# An antibody Fv against the helical face of an HPt domain protein

The starting design is an antibody Fv that lies across the helices of an HPt domain-containing protein from Pelagibacterium, making contact mostly through its heavy chain. Every structure and every effect on binding described here comes from computation, not experiment.

Target: MHFMVEPAAWQGLDSPRIDRTNRPIDLVHLARQTLGDRGLECEVLRMFETQVIAYFERIKASRDPYEITLGLHTLKGASRGIGAVTLAALAEAAEAEFGTNGALEDETLDDLAMAVHEVCAYISTLVAD

Starting design: VH: QVQLQESGPGLVKPSETLSLTCTVSGFSIRRSLWHWVRQAPGKGLEWLGVILLAEIKFYNTPFTSRLTISVDTSKNQFSLKLSSVTAADTAVYYCARRRSGAFDHWGQGTLVTVSS VL: EIVLTQSPDFQSVTPKEKVTITCRASQSVGKSLHWYQQKPDQSPKLLIKHASELASGIPSRFSGSGSGTDFTLTINSLEAEDAATYYCQQSRNGVWTFGQGTKLEIK

A model of the two together, with the target as the first chain:
């Protein structure tokens, strides 16, 4: 299938007009956690951005199963805490995959990398210096 | 006036767990980012980890397997546990508040010696 | 890891002189560099945030400058109470690190 012509009545998949529900961070959740304090929200978001990159790079580079498991567990918990639901779900799936197989597939790492990048790009739009 | 005060045992035996508590007054622990930093004798400052929103925790890479930071919001306190300590963990331990990337409030510090 | 290297490690200074301490980062930290003063047996005290912003209650004889990889802390007219160890600290992505410190003593 080299082309896809999207019918006007079919707009659920890959439609440029359809806003995805796949937001990187649930800002309602974050506002609830910070009790609406915008300054605190920005501090939390900047902290998460700096740490999530470091944790992901360590997961990628590590050969120690304990380090990988702990990193994925931390990434999952922190992502849930700020409302990064998609990243949290991917970290949970990666944790389960690693526990079952002793390794992470390249696709799993790529999905995590994309989710980390999307969360960090979104944070940049929220906490412009 | 925000004030932070470390408390806990000053002497810990090798292989045991170092345990410290930071008591915060004048500010809600739920309203900021709270850090542990240490300083070995004659050495510089070393960041250990952070807790934010009483829930989200990050640890400096060398400590990820040994360090636990916890919070008791009812006492406005956060705590540090560092397991399997050695003489290299002898240091003054500080709790600190972070605002805008900088540590703007520090506790007095407490010396913990790891010795047989 | 971002390594911060301070210069000099130690300096013996005379009151009223201008003192300059440098901090070099192993990679760019933008303006996310902060300075602390630590006197013997005391906790660190924030002096400068974001390379050049004076912290609350800090005397105007202290100033900071720089961005990217090269940063400077300046004490324009040194006072005896400024004898202390000074640390730079970065808060860019990844693990936060401190410089090794610069000790100032009064002659």
């Amino acid at each position: 299938m080299h082309f896809m012509v999207e019918p006007a009545a079919w707009q659920g998949l890959d439609s440029p007009r359809i806003d995805r529900t796949n937001r990187p961070i649930d800002l309602v959740h974050l506002a609830r956690q910070t009790l609406g304090d915008r300054g605190l929200e920005c501090e939390v978001l900047r902290m998460f951005e700096t740490q999530v990159i470091a944790y992901f790079e360590r997961i990628k580079a590590s050969r120690d199963p304990y380090e990988i498991t702990l990193g994925l567990h931390t990434l999952k918990g922190a992502s849930r805490g700020i409302g990064a639901v998609t990243l949290a779900a991917l970290a949970e799936a990666a944790e389960a995959e690693f526990g079952t197989n002793g390794a992470l597939e390249d696709e799993t790492l790529d999905d995590l990398a994309m989710a980390v990048h999307e969360v960090c790009a979104y944070i940049s739009t929220l906490v412009a210096d | 006036q925000v004030q932070l005060q470390e408390s806990g045992p000053g002497l810990v035996k090798p292989s045991e767990t170092l345990s410290l508590t930071c008591t915060v007054s004048g500010f809600s622990i739920r309203r900021s980012l709270w850090h542990w930093v240490r300083q070995a004798p004659g050495k510089g400052l070393e960041w250990l980890g952070v807790i934010l929103l009483a829930e989200i925790k990050f640890y400096n890479t060398p400590f990820t397997s040994r360090l636990t930071i916890s919070v008791d919001t009812s006492k406005n306190q956060f705590s540090l546990k560092l397991s399997s300590v050695t003489a290299a963990d002898t240091a003054v331990y500080y709790c600190a508040r972070r605002r805008s990337g900088a540590f703007d409030h520090w506790g007095q510090g407490t010396l913990v010696t790891v010795s047989s | 890891e971002i390594v911060l290297t301070q210069s000099p490690d130690f300096q013996s200074v005379t009151p009223k002189e201008k003192v300059t301490i440098t901090c070099r980062a192993s990679q760019s930290v933008g303006k996310s560099l902060h300075w602390y003063q630590q006197k013997p047996d005391q906790s660190p005290k924030l002096l400068i945030k974001h390379a050049s912003e004076l912290a609350s209650g800090i005397p105007s004889r202290f100033s900071g400058s720089g961005s990217g990889t090269d940063f400077t802390l300046t004490i324009n007219s040194l006072e005896a109470e400024d004898a202390a160890t000074y640390y730079c600290q970065q808060s860019r992505n990844g693990v936060w690190t401190f410089g090794q410190g610069t000790k100032l003593e009064i002659k």

Residues are numbered sequentially along each chain, not by an antibody scheme.

CDR-H2 supplies much of the contact. Heavy-chain F58 lies against target M47, F48, Q51, Y55 and A78, heavy-chain I56 covers target A78 and G81, and heavy-chain L52 and L53 meet target V44. Heavy-chain L33, V50 and R98 and light-chain W96 gather around target M47. Hydrogen bonds run from the backbones of heavy-chain Y59, heavy-chain S100 and light-chain G94 to target Y55, E43 and Q51, respectively.

Each candidate is made from the working design, the best so far, and compared with it.

## CDR-H1 and the target loop

Heavy-chain R31→Y is predicted to preserve affinity for the target. The tyrosine rests on target L35 as the arginine does, suggesting that a ring and an aliphatic stem can serve equally here. The mutation is not kept.

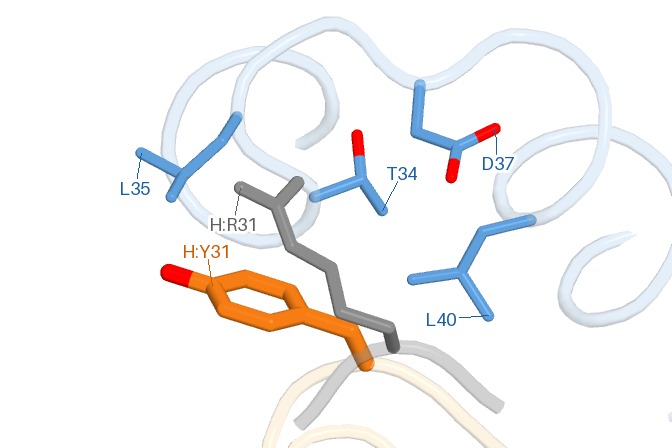
Heavy-chain R31→Y, with the old side chain gray, the new one orange, and target T34, L35, D37 and L40 blue. Each close-up shows one of several predicted models, with close polar atoms joined by dashes; a bond that most other predictions lack is treated as absent in the text.

## CDR-H2 and the target helices

After heavy-chain F58→H, modelled binding deteriorates sharply. Phenylalanine occupies a largely hydrophobic patch around target M47, F48 and Y55, which the smaller, more polar imidazole probably suits poorly. The candidate cannot be placed reliably, so its contacts are unknown, and it is dropped.

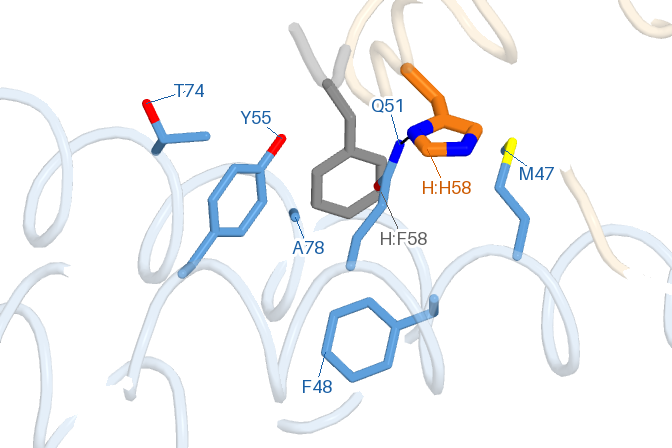
Heavy-chain F58→H with target M47, F48, Q51, Y55, T74 and A78.

The heavy-chain F58→N candidate seems, by prediction, to bind far less strongly than the working design. Again no dependable structure emerges. Asparagine would replace a broad nonpolar ring with a short amide that is costly to bury, a plausible reason for the loss. Phenylalanine stays.

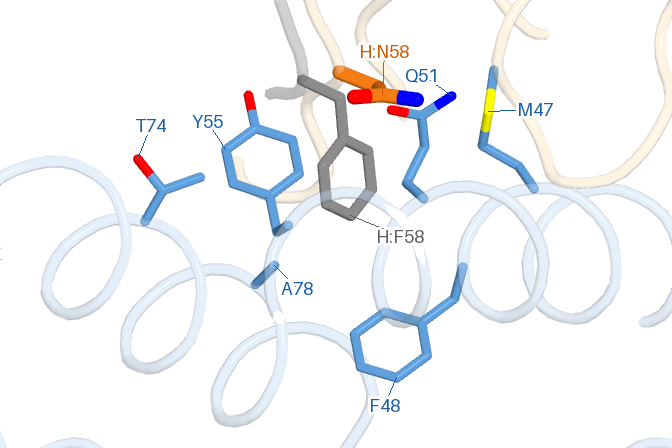
Heavy-chain F58→N, laid onto the earlier design's pose, with target M47, F48, Q51, Y55, T74 and A78.

Heavy-chain I56→F together with heavy-chain F58→I amounts to a predicted loss for binding. The new phenylalanine leaves target A78 and G81 for V44, M47, F48 and I82, while the new isoleucine holds only target M47 and Q51. The hydrogen bonds to target Y55 and Q51 disappear. A ring at heavy-chain position 56 apparently cannot replace one at 58, although the two effects are not separated. Neither mutation is kept.

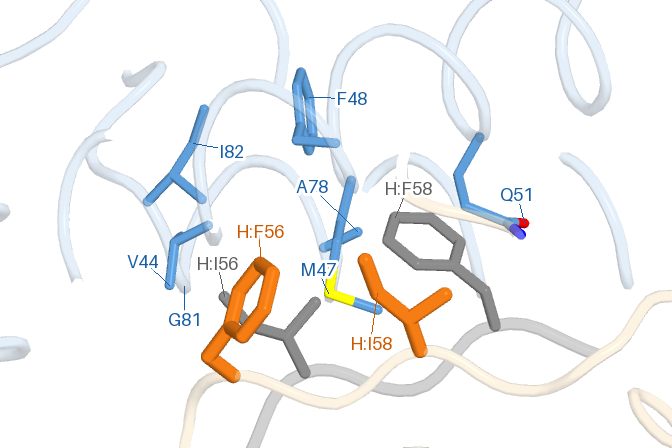
Heavy-chain I56→F and F58→I with target V44, M47, F48, Q51, A78, G81 and I82.

## Around target Q33, L40 and E43

Heavy-chain R31→K with heavy-chain S100→H is expected to leave affinity about where it is. The lysine gives up target L35 and only grazes target L40. The histidine retains the hydrogen bond to target E43, as befits a bond made through the backbone. The working design is unchanged.

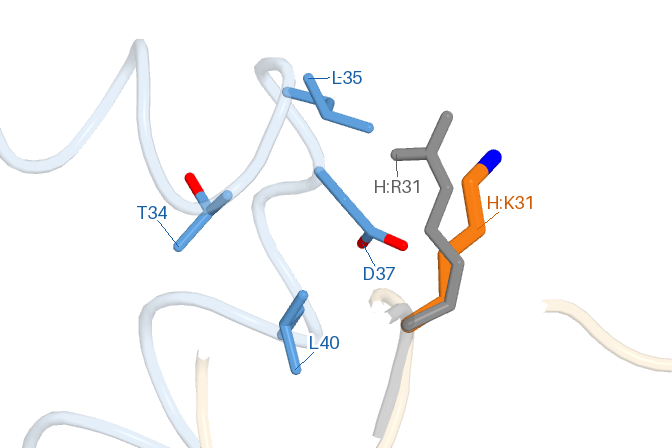
Heavy-chain R31→K with target T34, L35, D37 and L40.

After heavy-chain L53→D and light-chain W96→V, computed binding remains comparable. Aspartate trades packing on target T34 and V44 for a hydrogen bond to target Q33, and valine loses the tryptophan's contact with target M47. The Fv shifts, gaining contacts with target Q33, L40 and V44 while shedding others with target Y55, Y66 and A78. These changes may roughly cancel, and the pair is set aside.

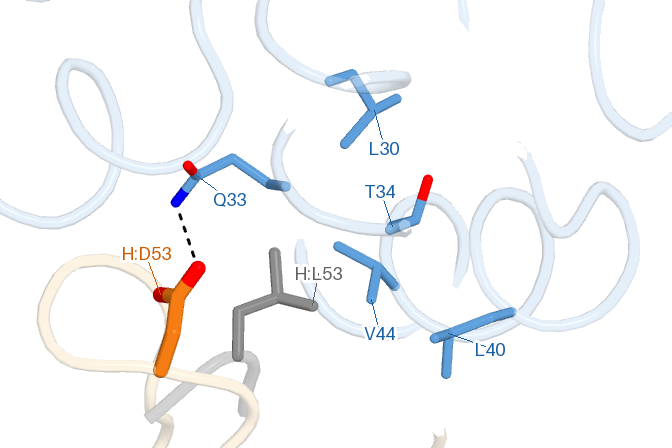
Heavy-chain L53→D with target L30, Q33, T34, L40 and V44.

## CDR-H3 and CDR-L3 along the helix

The heavy-chain G101→Q candidate appears, in the model, to bind more strongly than the working design. Glycine only brushes target E43, whereas glutamine forms a backbone hydrogen bond to it. Because the bond comes from the main chain, the benefit may lie in replacing a flexible glycine and steadying the loop. The mutation enters the working design.

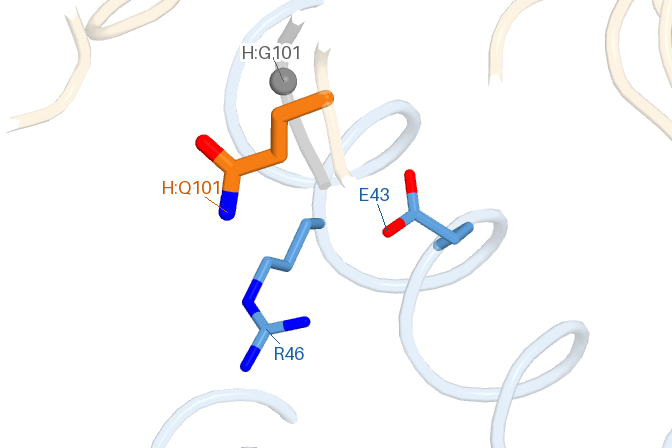
Heavy-chain G101→Q with target E43 and R46.

Light-chain G94→P reads as a large loss for predicted binding. Proline lies against target R46 and M47, but the glycine's hydrogen bond to target Q51 is gone. Proline has no backbone NH and restricts loop shape, and either property could be responsible. CDR-H2 also rearranges its contacts, losing some with target V44 and A78 and gaining others with target Q33 and L40. Glycine stays.

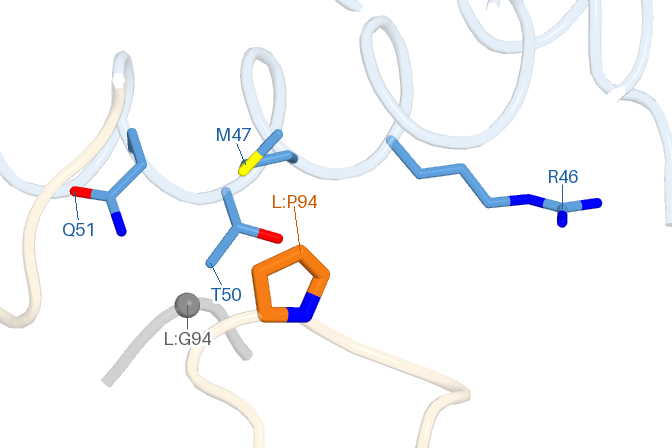
Light-chain G94→P with target R46, M47, T50 and Q51.

## The surface beside target L40

Heavy-chain L52→F with light-chain R92→K is predicted to enhance affinity. Where leucine rests on target V44 alone, phenylalanine also reaches target Q33, T34 and L40. The lysine, like the arginine before it, scarcely meets target T50. Heavy-chain R30 gains contact with target L35, while heavy-chain L53 leaves target V44 and light-chain W96 leaves target M47. The ring's wider coverage is the likelier cause, but neither mutation is tested alone. Both are carried forward.

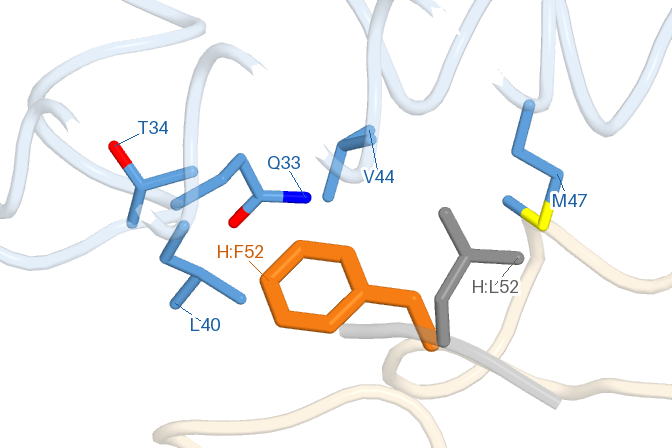
Heavy-chain L52→F with target Q33, T34, L40, V44 and M47.

Modelled binding after heavy-chain S32→A stays much the same. Both small side chains merely skim target L40, so the hydroxyl seems to add little. A salt bridge that the working design makes between heavy-chain R31 and target D37 is lost without evident cost. Serine is retained.

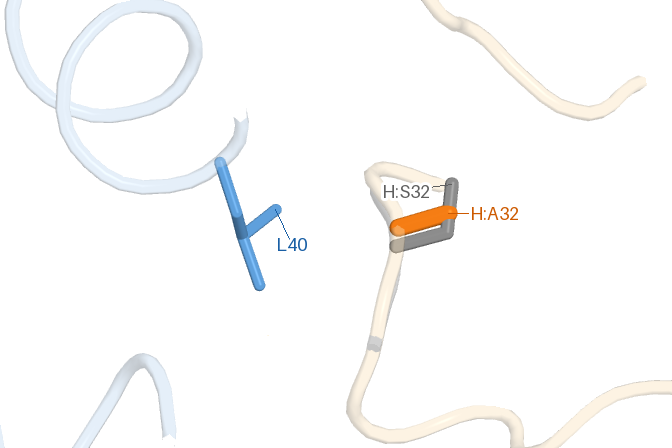
Heavy-chain S32→A with target L40.

## The light-chain side

The light-chain S32→Y candidate seems, by computation, to bind about as strongly as the working design. Serine has no consistent contact with the target, and tyrosine only just reaches the target's terminal D129, probably burying too little surface to matter. It is not adopted.

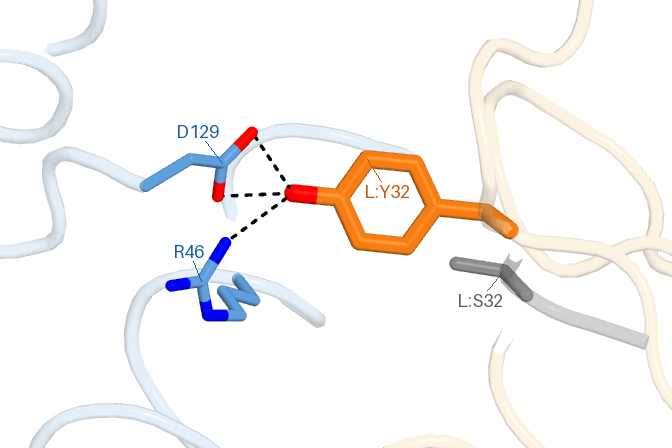
Light-chain S32→Y with target R46 and D129.

Light-chain N93→Y is a non-event for predicted binding. Either residue makes only glancing contact with target T50. Elsewhere, heavy-chain Q101 settles against target R46, light-chain W96 regains target M47, and light-chain G94 adds a hydrogen bond between its backbone and that of target T50. The contacts do not explain why these additions bring no gain. Asparagine stays.

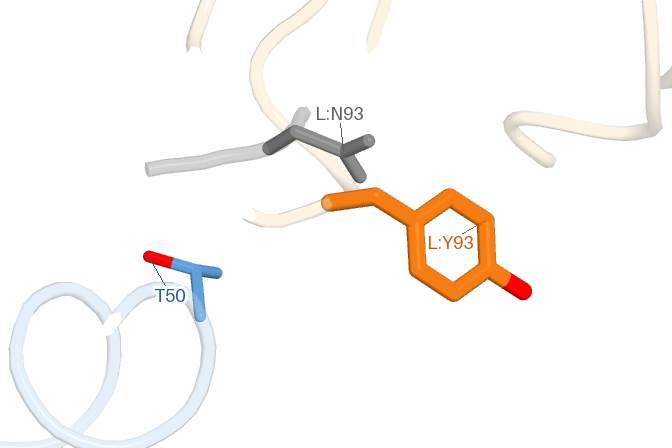
Light-chain N93→Y with target T50.

## The flanks of CDR-H3 and CDR-H2

Heavy-chain K57→Q with heavy-chain Q101→R is predicted to maintain affinity. Heavy-chain position 57 remains at the fringe of target T74. The arginine keeps the backbone bond to target E43 and adds hydrogen bonds to the backbones of target A128 and D129. It also lies against target R46, where repulsion between positive charges may offset those gains. Light-chain G94 again bonds to target T50, and heavy-chain I56 loses target I82. Neither mutation is kept.

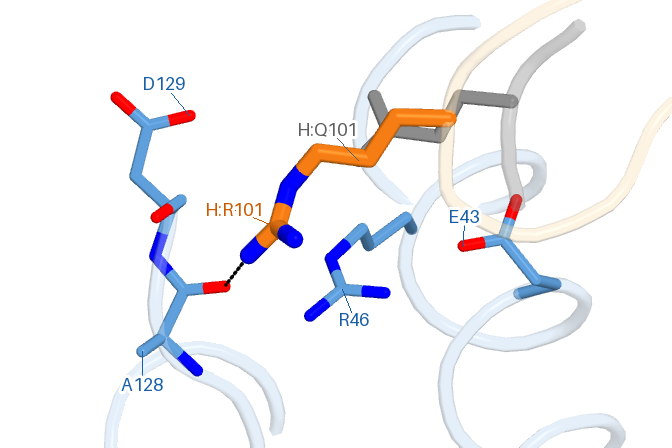
Heavy-chain Q101→R with target E43, R46, A128 and D129.

After heavy-chain I56→Y, computed binding remains comparable. Isoleucine covers target A78, G81 and I82, whereas tyrosine covers target G77, A78 and G81. Among other adjustments, heavy-chain F52 gains target M47 but loses target Q33 and T34. The larger ring appears to redistribute packing without improving it, and isoleucine stays.

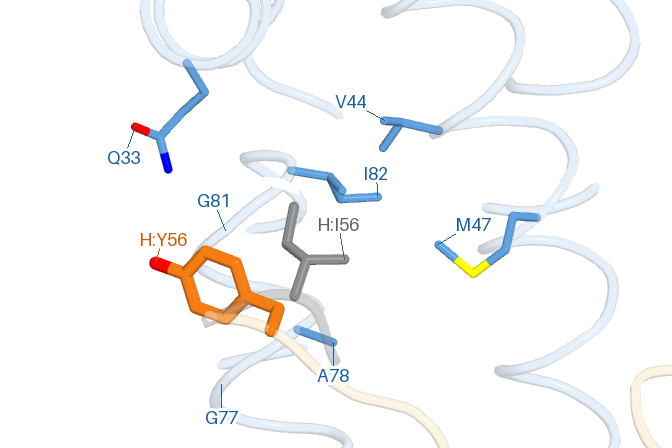
Heavy-chain I56→Y with target Q33, V44, M47, G77, A78, G81 and I82.

## The interface as a whole

The best design carries heavy-chain L52→F, heavy-chain G101→Q and light-chain R92→K. It is predicted to bind far better than the starting design, and its interface is modelled with confidence.

Final design: VH: QVQLQESGPGLVKPSETLSLTCTVSGFSIRRSLWHWVRQAPGKGLEWLGVIFLAEIKFYNTPFTSRLTISVDTSKNQFSLKLSSVTAADTAVYYCARRRSQAFDHWGQGTLVTVSS VL: EIVLTQSPDFQSVTPKEKVTITCRASQSVGKSLHWYQQKPDQSPKLLIKHASELASGIPSRFSGSGSGTDFTLTINSLEAEDAATYYCQQSKNGVWTFGQGTKLEIK

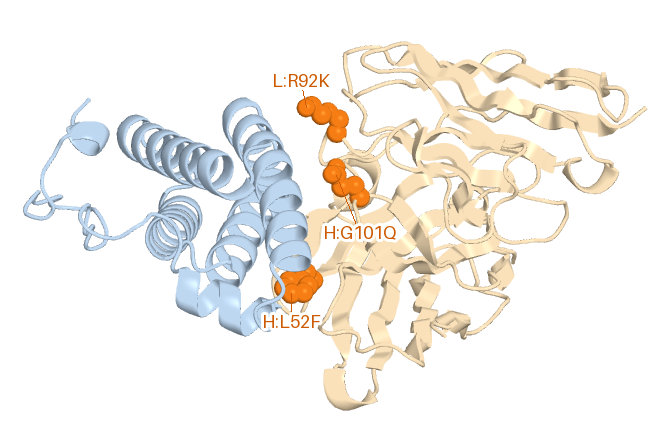
The final complex, with the target pale blue, the binder pale orange, and the side chains that differ from the start as orange spheres.

The predictions favor a binder that covers this target's hydrophobic face with CDR-H2. The clearest requirement is a large nonpolar ring at heavy-chain position 58, set against target M47, F48 and Y55. Phenylalanine at heavy-chain position 52 extends the coverage toward target Q33, T34 and L40, although its predicted benefit is seen only alongside light-chain K92. Heavy-chain position 56 accepts isoleucine or tyrosine over target A78 and G81.

Around this core, the predictions favor loops that offer backbone hydrogen bonds. Heavy-chain position 101 reaches target E43 in this way with glutamine or, in a paired mutation, arginine, and glycine at light-chain position 94 does so with target Q51. The changes to avoid are smaller polar residues at heavy-chain position 58, exchanging its ring with the isoleucine at 56, and proline at light-chain position 94. Tyrosines added at the rim, at heavy-chain position 31 or light-chain positions 32 and 93, are tolerated but bring no predicted gain.